User: What is the target, and where does the binder sit?

Model: It is acetylglutamate kinase from Actinomycetota, an enzyme of arginine biosynthesis. The site is formed by two helical stretches and a loop, and it mixes acidic side chains with hydrophobic ones.

User: The binder is a nanobody, and I number both chains sequentially, without an antibody scheme.

Target: MIVIKYGGNALPNVDSNDPVLEAIADAFLDGEQIVLVHGGGPQIDKALEEKNLVSEKIAGYRVTDSQVFEVVQSVLSGTVLRSIVNYLIGSEVNAVGLSAADGGLIRAEKFKPVVDGKQVDIGFVGQVAEVNPMILESLITEGYLPVISPVATDADGVGFNINADLVAGAIGGALRADCVIFLTDVDGIYRNWPDETSHIDEITIDELKQIAPSFSEGMIPKVAAAINAIDSGAFAVRITNGTDLAAVLDALDDQGGTLVSA

Starting nanobody: QVQLVESGGGLVQAGGSLRLSCAASGLTIKSFPLGWFRQAPGKEREFVAAISRGGNTLYADSVKGRFTISRDNSKNTQYLQMNSLKPEDTAVYYCAAARRLSRRGLLNAAYWGQGTQVTVSS

A model of the two together, with the target as the first chain:
Amino acid sequence: MIVIKYGGNALPNVDSNDPVLEAIADAFLDGEQIVLVHGGGPQIDKALEEKNLVSEKIAGYRVTDSQVFEVVQSVLSGTVLRSIVNYLIGSEVNAVGLSAADGGLIRAEKFKPVVDGKQVDIGFVGQVAEVNPMILESLITEGYLPVISPVATDADGVGFNINADLVAGAIGGALRADCVIFLTDVDGIYRNWPDETSHIDEITIDELKQIAPSFSEGMIPKVAAAINAIDSGAFAVRITNGTDLAAVLDALDDQGGTLVSA
Amino acid sequence: QVQLVESGGGLVQAGGSLRLSCAASGLTIKSFPLGWFRQAPGKEREFVAAISRGGNTLYADSVKGRFTISRDNSKNTQYLQMNSLKPEDTAVYYCAAARRLSRRGLLNAAYWGQGTQVTVSS
């Protein structure tokens, strides 16, 4: 079974042909067991702009007060999730849309990043405290494709937005996924981005951890996501270019991009 | 019984064009990704082109810009338009219908045609 982190693309439309979702649908109909985790950064940014809401960023994190969070949750669990599920349903896939809170799948806790030696409050932004994968196991066994929005709740029922790569990795870990596939804007991990000859085809988790301090700023989040997924229990991670249909097809065939093995 | 039958192969001069057709019977192609492969003597079968159920196309680098795959679901037929042919394009061309759009998926396709010879003379 595989977990796919899908995001950064335009919203799918049943009247427009989305080649990536079509490839995922085909893999599922061919018998692959899939969980899809989505992002929605561009759609959130557009919705905030349309509402004239200004959100501050601190150290790359969106400061998310309750008003911003309401927009974030509505975009992720409403607009984006529903668009993906509707597309997959139209492709004859048994898709089920959930948030990461549903069925107790992910318990969140508030995330307080350290900036200049001090913890900062960035609002309703969370991290993964616990994963309870039973709802996904049940849906997968019954022949469904779960589609997961990266919004979860804490023990008190307070909602948080969680980084979609971390949600995908945590779910992939808890399910003991054969691979977590991150669809990104690059062809994989590079030792010296943007030097094309520095592309890494395959690497073990131990080797990746040894060279992790040497990566450029653009590679750091991708390396961190791969490490988190495998440390959580996934057997492998593949990082590839989600804007390149050939790369997506190769990834679904266990080829291409950067393979990180446990 | 399912059959895929290629037609339109033959001998052509370098720089010329051919259009291959692949008619299906016993199978409704609407539900299938489709593709073309070729095999030159002494070589392994290689991917040429594929088309998804929704019309998205993929080409081998060696044919990109020269070949065009298409499908006509109402005629239960797929096509490969081959322009600017080179002697290196000489091969037996096979059509396929697969469960998923990928090189591996098409290589393990559920249905294959018998092949049609294309010969490009210099």
């Amino acid at each position: 079974m595989i977990v796919i982190k899908y995001g950064g693309n335009a919203l799918p439309n049943v009247d427009s042909n989305d080649p990536v979702l079509e490839a995922i649908a085909d893999a599922f109909l061919d018998g692959e067991q899939i969980v899809l985790v989505h992002g929605g950064g561009p759609q959130i940014d557009k919705a905030l702009e349309e509402k004239n809401l200004v959100s501050e960023k601190i150290a790359g994190y969106r400061v998310t007060d309750s008003q911003v969070f309401e927009v974030v949750q509505s975009v992720l669990s409403g607009t984006v999730l529903r668009s993906i599920v509707n597309y997959l349903i139209g492709s004859e896939v048994n898709a089920v849309g959930l948030s990461a809170a549903d069925g107790g799948l992910i318990r969140a806790e508030k995330f307080k990043p350290v900036v200049d030696g001090k913890q900062v409050d960035i609002g309703f932004v969370g991290q993964v405290a616990e994963v309870n994968p039973m709802i996904l196991e049940s849906l997968i066994t019954e022949g469904y494709l779960p589609v997961i929005s990266p919004v979860a709740t804490d023990a008190d029922g307070v909602g948080f937005n969680i980084n979609a790569d971390l949600v995908a990795g945590a779910i992939g870990g808890a399910l003991r996924a054969d691979c977590v596939i991150f669809l990104t804007d690059v062809d994989g991990i590079y030792r010296n981005w943007p030097d094309e000859t520095s592309h890494i085809d395959e690497i073990t988790i131990d080797e990746l951890k040894q060279i992790a301090p040497s990566f450029s700023e653009g590679m750091i989040p991708k390396v961190a996501a791969a490490i988190n997924a495998i440390d959580s229990g996934a057997f492998a991670v593949r990082i590839t270019n989600g804007t390149d249909l050939a790369a997506v097809l190769d990834a679904l065939d266990d080829q291409g991009g950067t393979l990180v093995s446990a | 019984q399912v059959q895929l039958v290629e037609s339109g192969g033959g001998l052509v001069q370098a720089g010329g064009s051919l259009r291959l057709s692949c008619a299906a019977s016993g199978l409704t192609i609407k539900s299938f990704p489709l593709g073309w492969f070729r095999q030159a003597p002494g070589k392994e079968r290689e991917f040429v082109a594929a088309i998804s159920r929704g019309g998205n196309t993929l080409y081998a680098d060696s044919v990109k810009g020269r070949f065009t795959i298409s499908r006509d679901n109402s005629k239960n037929t797929q096509y490969l338009q081959m322009n600017s042919l080179k002697p290196e394009d000489t091969a037996v061309y096979y059509c396929a219908a697969a469960r998923r759009l990928s090189r591996r998926g098409l290589l393990n396709a559920a249905y294959w045609g018998q092949g049609t010879q294309v010969t490009v003379s210099s």

Which residues make up the site?

Model: On the target, loop residues Asn17 and Asp18 lead into a helix bearing Pro19, Glu22, Ala23, Asp26, Leu29 and Asp30. The other stretch supplies Leu245, Ala246, Leu249, Asp250 and Asp253. The nanobody meets them with CDR2 and CDR3. All structures and outcomes here are computed predictions, and none is measured.

User: Each step mutates the incumbent, the best design so far. Arg53 in CDR2 forms a salt bridge with the target's Asp26 and a backbone hydrogen bond to its Glu22. What does Arg53Ile do?

Model: Predicted affinity falls sharply, and no reliable binding pose emerges. Isoleucine cannot pair with a carboxylate, so the lost salt bridge is the likely cause.

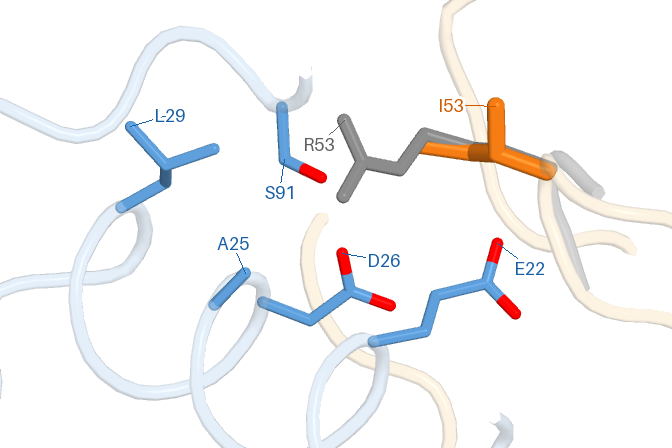
Arg53Ile overlaid on the incumbent's pose near target Glu22 and Asp26, with the old side chain gray, the new one orange and target residues blue. Only one of the repeated predictions is pictured each time, with dashes for its possible hydrogen bonds; some don't hold up in repeat predictions, and the text doesn't count them.

User: Arg103 in CDR3 only grazes the target's Asp250 and Asp253. What about Arg103Gln?

Model: The calculation disfavors it and cannot place the nanobody with confidence. Glutamine is polar but neutral, which suggests that a positive charge helps near these aspartates even with little direct contact.

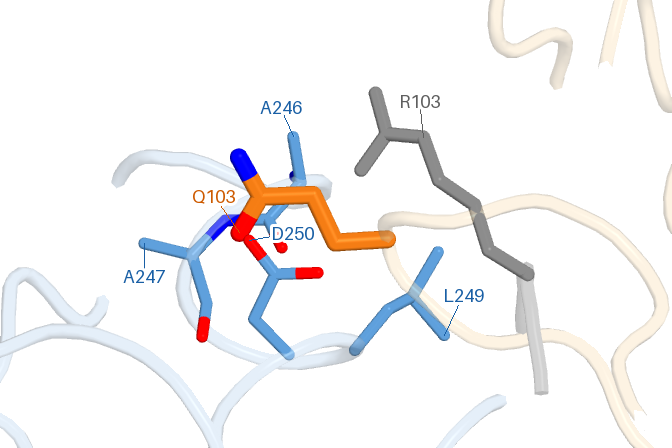
Arg103Gln overlaid on the incumbent's pose near target Leu249 and Asp250.

User: And Arg53Tyr, replacing the partner of the target's Asp26 with an aromatic residue?

Model: It is strongly disfavored by the calculation, and the pose is uncertain. Tyrosine can donate a hydrogen bond, but that apparently does not replace arginine's charge.

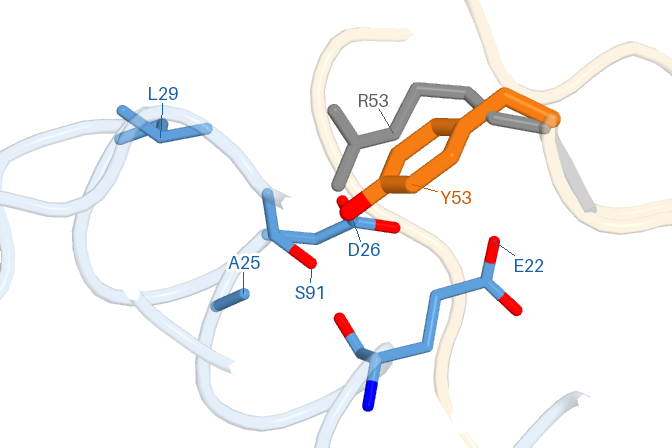
Arg53Tyr overlaid on the incumbent's pose near target Glu22, Asp26 and Leu29.

User: Leu58 in CDR2 rests against the target's Ala246 and Leu249. How does Leu58His fare?

Model: Predicted affinity drops steeply, with no dependable pose. A polar imidazole ring is probably a poor match for this small hydrophobic patch.

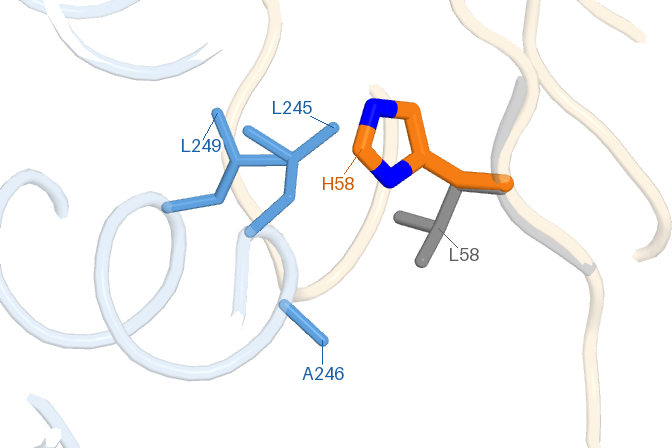
Leu58His overlaid on the incumbent's pose near target Leu245, Ala246 and Leu249.

User: Leu101 in CDR3 also lies against the target's Leu249. What happens with Leu101Tyr?

Model: The calculation weighs heavily against it and leaves the binding mode unresolved. One possibility is that the hydroxyl ends up among hydrophobic side chains, shedding water without finding a partner.

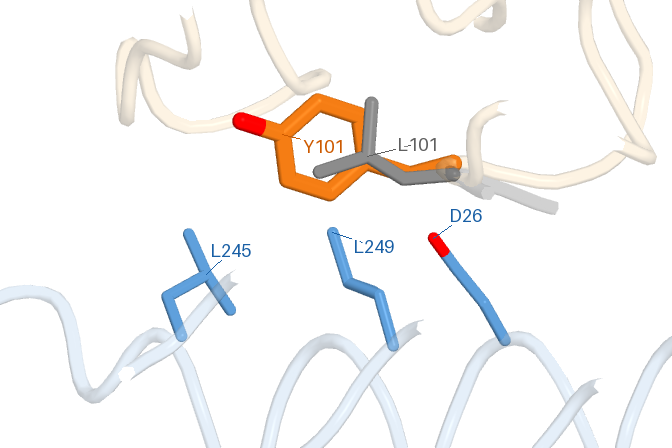
Leu101Tyr with target Asp26, Leu245 and Leu249.

User: What about Leu101Phe, at that same contact with Leu249?

Model: Predicted affinity rises, and this variant becomes the incumbent. Phe101 now reaches the target's Leu245, although the nanobody's Ser102 loses its hydrogen bond to Asp253. The ring seems to suit the leucine patch. Since tyrosine differs only by its hydroxyl, that group's polarity or extra length probably explains the previous result.

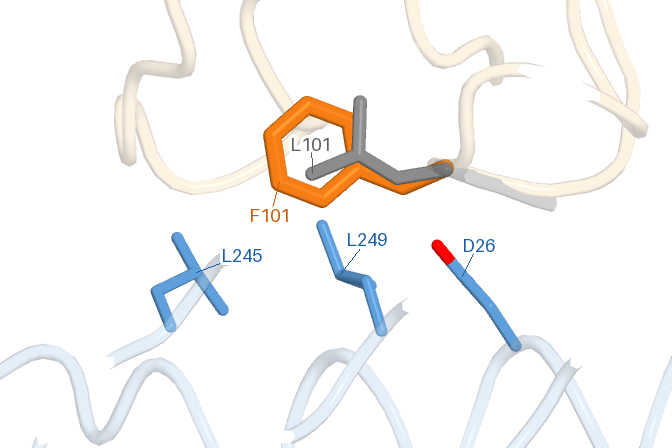
Leu101Phe with target Asp26, Leu245 and Leu249.

User: In CDR2, Asn56 hydrogen-bonds to the target's Asn17 and Glu22 and leans on Pro19, while Thr57 brushes Leu245. What do Asn56Tyr and Thr57Ile do together?

Model: The pair is strongly disfavored, and the prediction settles on no convincing pose. Losing the amide's hydrogen bonds is a plausible cause, but this step cannot separate the two mutations.

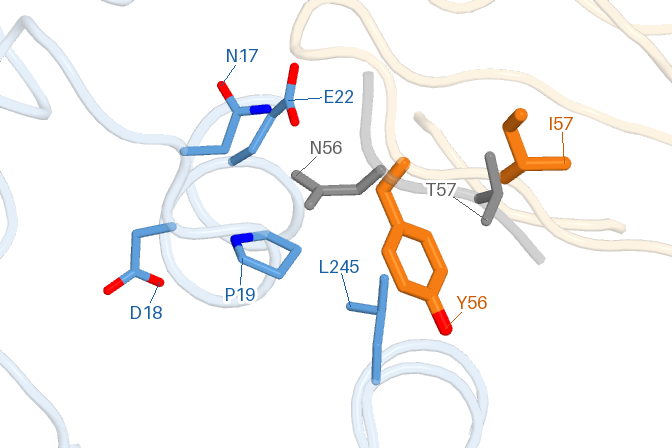
Asn56Tyr and Thr57Ile with target Asn17, Pro19, Glu22 and Leu245.

User: Gly54 in CDR2 uses its backbone to hydrogen-bond to the target's Asn17 and Glu22. How about Gly54Asp?

Model: There is a large fall in predicted affinity, and no trustworthy pose. Aspartate would put a negative charge beside Glu22, and any side chain might crowd this close backbone approach.

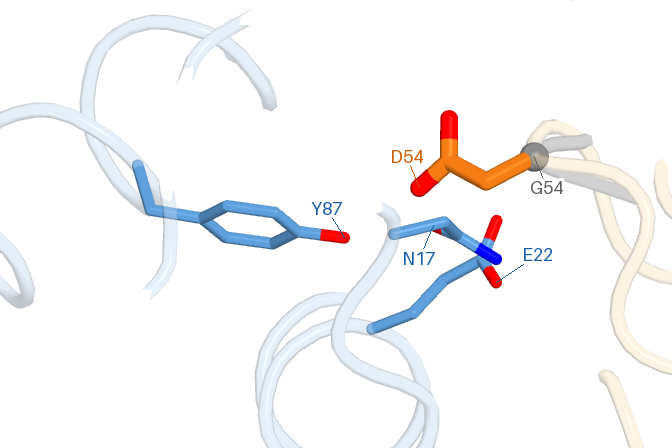
Gly54Asp overlaid on the incumbent's pose near target Asn17, Glu22 and Tyr87.

User: In the incumbent, Arg100 of CDR3 lies against the target's Asp30. What does Arg100Phe do?

Model: The calculation strongly favors it, making it the new incumbent. Phe100 packs against the target's Asp26, Leu29 and Asp30, while the nanobody's Arg53 gives up its backbone bond to Glu22. The ring probably helps by covering Leu29 and the nonpolar parts of the two aspartates. Even an acidic helix can offer a good seat for a hydrophobic residue.

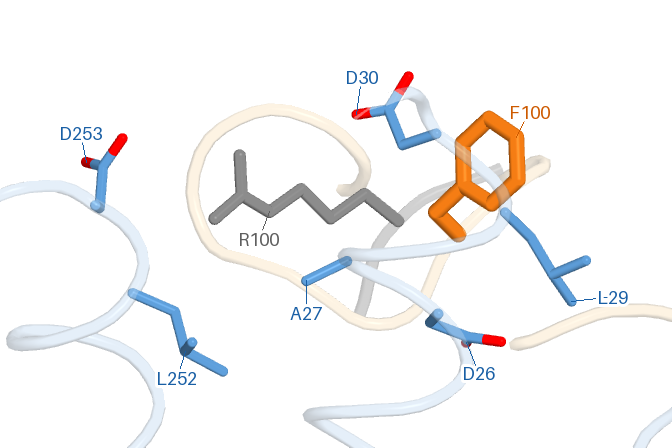
Arg100Phe with target Asp26, Leu29 and Asp30.

User: Phe101 now contacts the target's Leu245 and Leu249, with a backbone hydrogen bond to Asp26, and the nanobody's Arg104 forms a salt bridge with Asp30. What about Phe101Trp with Arg104Asn?

Model: Predicted affinity falls a long way, and the complex is not modelled with confidence. Tryptophan may be too bulky for the leucine patch, and asparagine cannot keep the salt bridge. Either or both could be responsible.

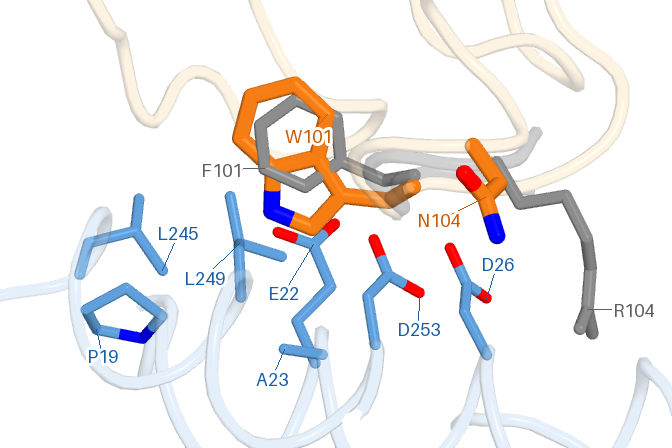
Phe101Trp and Arg104Asn with target Asp26, Leu245, Leu249 and Asp253.

User: Gly54 still makes its backbone bonds to the target's Asn17 and Glu22. How does Gly54Asp fare in this incumbent?

Model: Again it is heavily disfavored, with no reliable pose. The changed CDR3 does not compensate, presumably because the same repulsion or crowding at Glu22 remains.

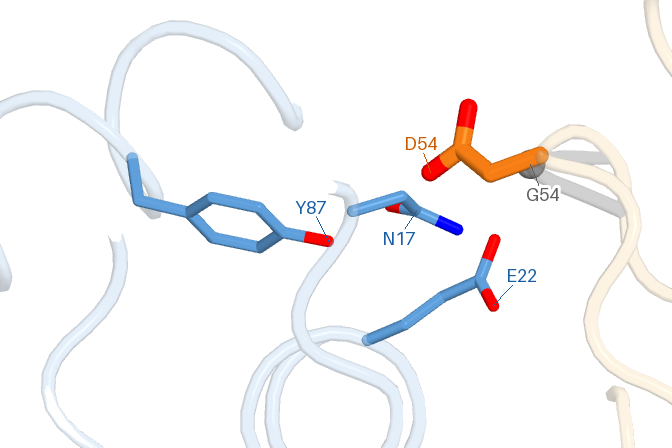
Gly54Asp overlaid on the incumbent's pose beside target Asn17 and Glu22.

User: The nanobody's Arg53 now makes just its salt bridge to the target's Asp26. What happens with Arg53Asn?

Model: Predicted affinity plunges, and the placement is uncertain. Aliphatic, aromatic and small polar replacements all fare badly here, pointing to a need for arginine's charge and reach.

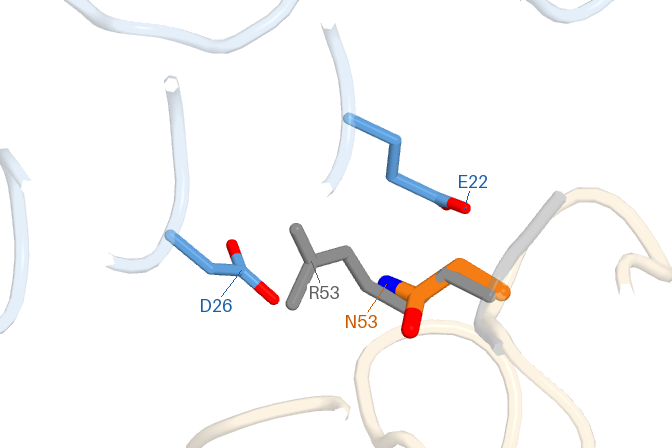
Arg53Asn overlaid on the incumbent's pose near target Glu22 and Asp26.

User: Phe100 covers the target's Asp26, Leu29 and Asp30. And Phe100Gly?

Model: It is strongly disfavored and yields no credible pose. Glycine removes the ring's packing and may also loosen CDR3. This supports the idea that phenylalanine contributes through its own contacts, beyond simply displacing arginine.

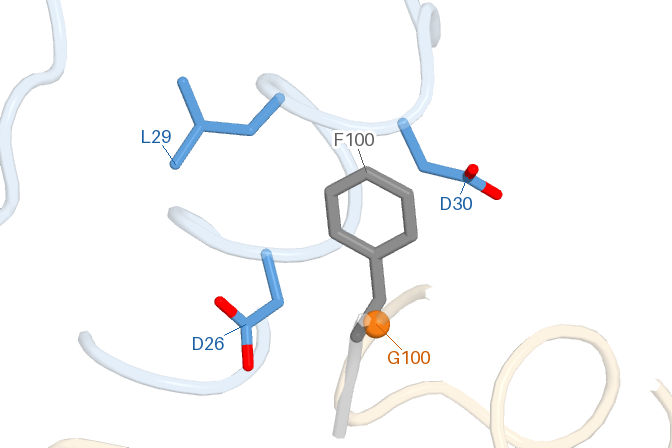
Phe100Gly with target Asp26, Leu29 and Asp30.

User: Asn56 now touches the target's Pro19 and hydrogen-bonds to Glu22. What does Asn56Tyr do alone?

Model: Predicted affinity falls sharply. Tyr56 lies against the target's Asn17 and Pro19 and hydrogen-bonds to the Asn17 backbone, but the bond to Glu22 is gone. Elsewhere in the nanobody, Gly54 loses its bond to Glu22 and Leu58 loses contact with Leu249, though Arg53 regains its backbone bond to Glu22. The larger side chain appears to shift CDR2, costing more than its new contacts repay.

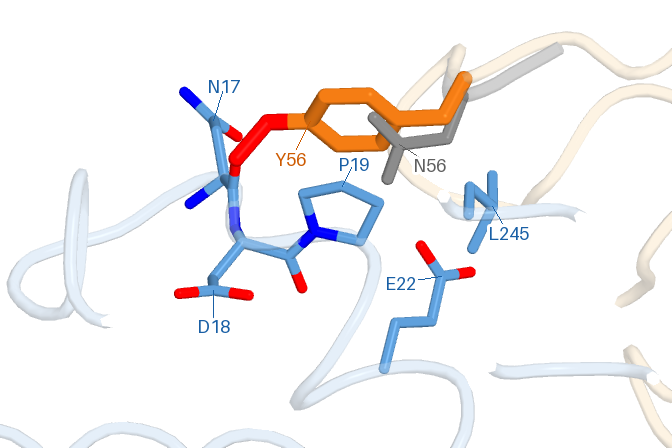
Asn56Tyr with target Asn17, Pro19 and Glu22.

User: Gly55 in CDR2 just skims the target's Asn17, and Leu107 in CDR3 has no consistent contact. What about Gly55Asn with Leu107Arg?

Model: The pair is favored by the calculation and carried forward in a new incumbent. Arg107 forms a salt bridge with the target's Asp253, while Asn55 makes no lasting contact. The salt bridge is the likelier explanation, but neither mutation is tested alone, and Asn55 could affect the loop's shape.

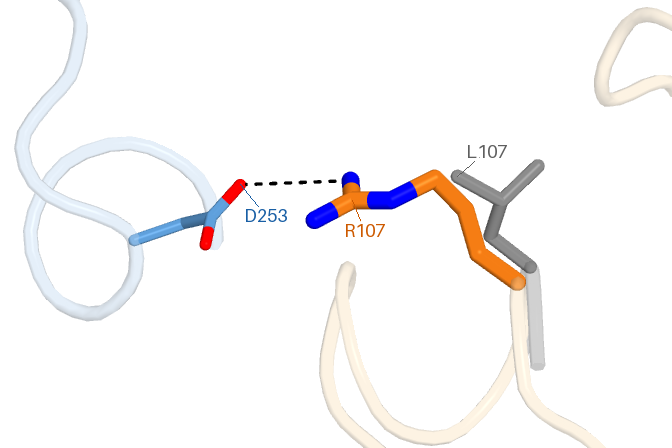
Leu107Arg with target Asp253.

User: The nanobody's Thr57 still only brushes the target's Leu245. What does Thr57Ile do by itself?

Model: Predicted affinity is essentially unchanged, so the incumbent stays. Ile57 makes the same marginal contact, probably too distant for extra hydrophobicity to matter. This also suggests that Asn56Tyr is the main problem in their double mutant.

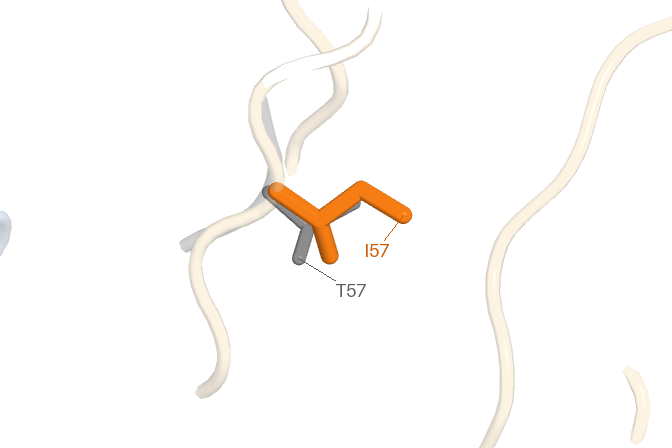
Thr57Ile, with no target residue close enough to be drawn.

User: Leu58 sits on the target's Ala246 and Leu249. How does Leu58Val fare?

Model: Predicted affinity rises, and the variant takes over as incumbent. Val58 keeps both contacts, and the nanobody's Arg103 now packs against Asp250. A shorter nonpolar side chain may let the nanobody settle closer, though the contacts do not fully explain the gain.

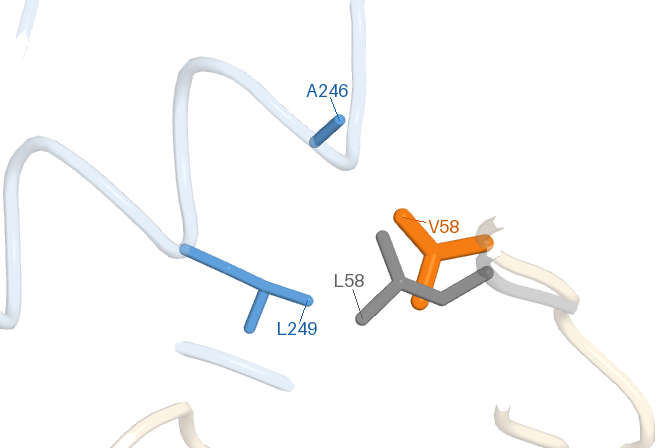
Leu58Val with target Ala246 and Leu249.

User: Which design is best overall?

Model: It is the one carrying Gly55Asn, Leu58Val, Arg100Phe, Leu101Phe and Leu107Arg. Its predicted affinity is far above that of the start, and its interface is modelled with confidence.

Final nanobody: QVQLVESGGGLVQAGGSLRLSCAASGLTIKSFPLGWFRQAPGKEREFVAAISRGNNTVYADSVKGRFTISRDNSKNTQYLQMNSLKPEDTAVYYCAAARFFSRRGLRNAAYWGQGTQVTVSS

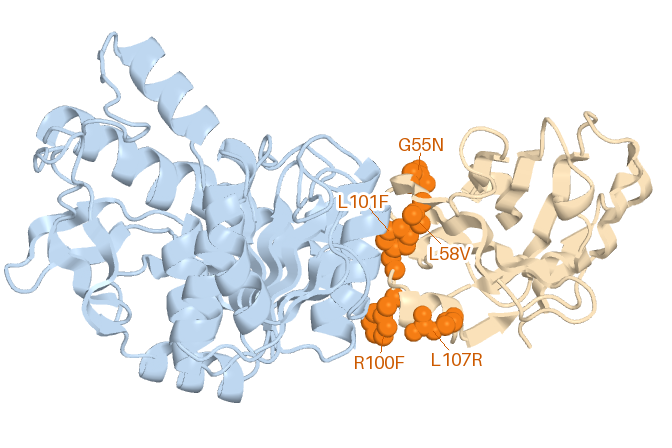
The whole final complex, with the target pale blue, the nanobody pale orange and side chains that differ from the start as orange spheres.

User: What does this target want from a binder?

Model: The predictions favor hydrophobic side chains on the target's leucines, with arginines pairing with the surrounding aspartates. Phenylalanine at nanobody position 100 covers Leu29, another at 101 covers Leu245 and Leu249, and valine at 58 fits against Ala246 and Leu249.

In the final model, the nanobody's Arg53 pairs with Asp26, Arg103 with Asp250, Arg104 with Asp30 and Arg107 with Asp253. Single mutations support the first two, while the others change only in double mutants. The target's Glu22 and Asn17 are met by compact hydrogen-bonding residues in CDR2: Gly54 and Asn56 reach both, and Ser52, which is never varied, reaches Glu22. Position 57 accepts threonine or isoleucine.

The predictions argue against neutral replacements for Arg53 or Arg103, an acid at 54, a bulky ring at 56, polar rings such as histidine at 58 or tyrosine at 101, and stripping away the side chain at 100.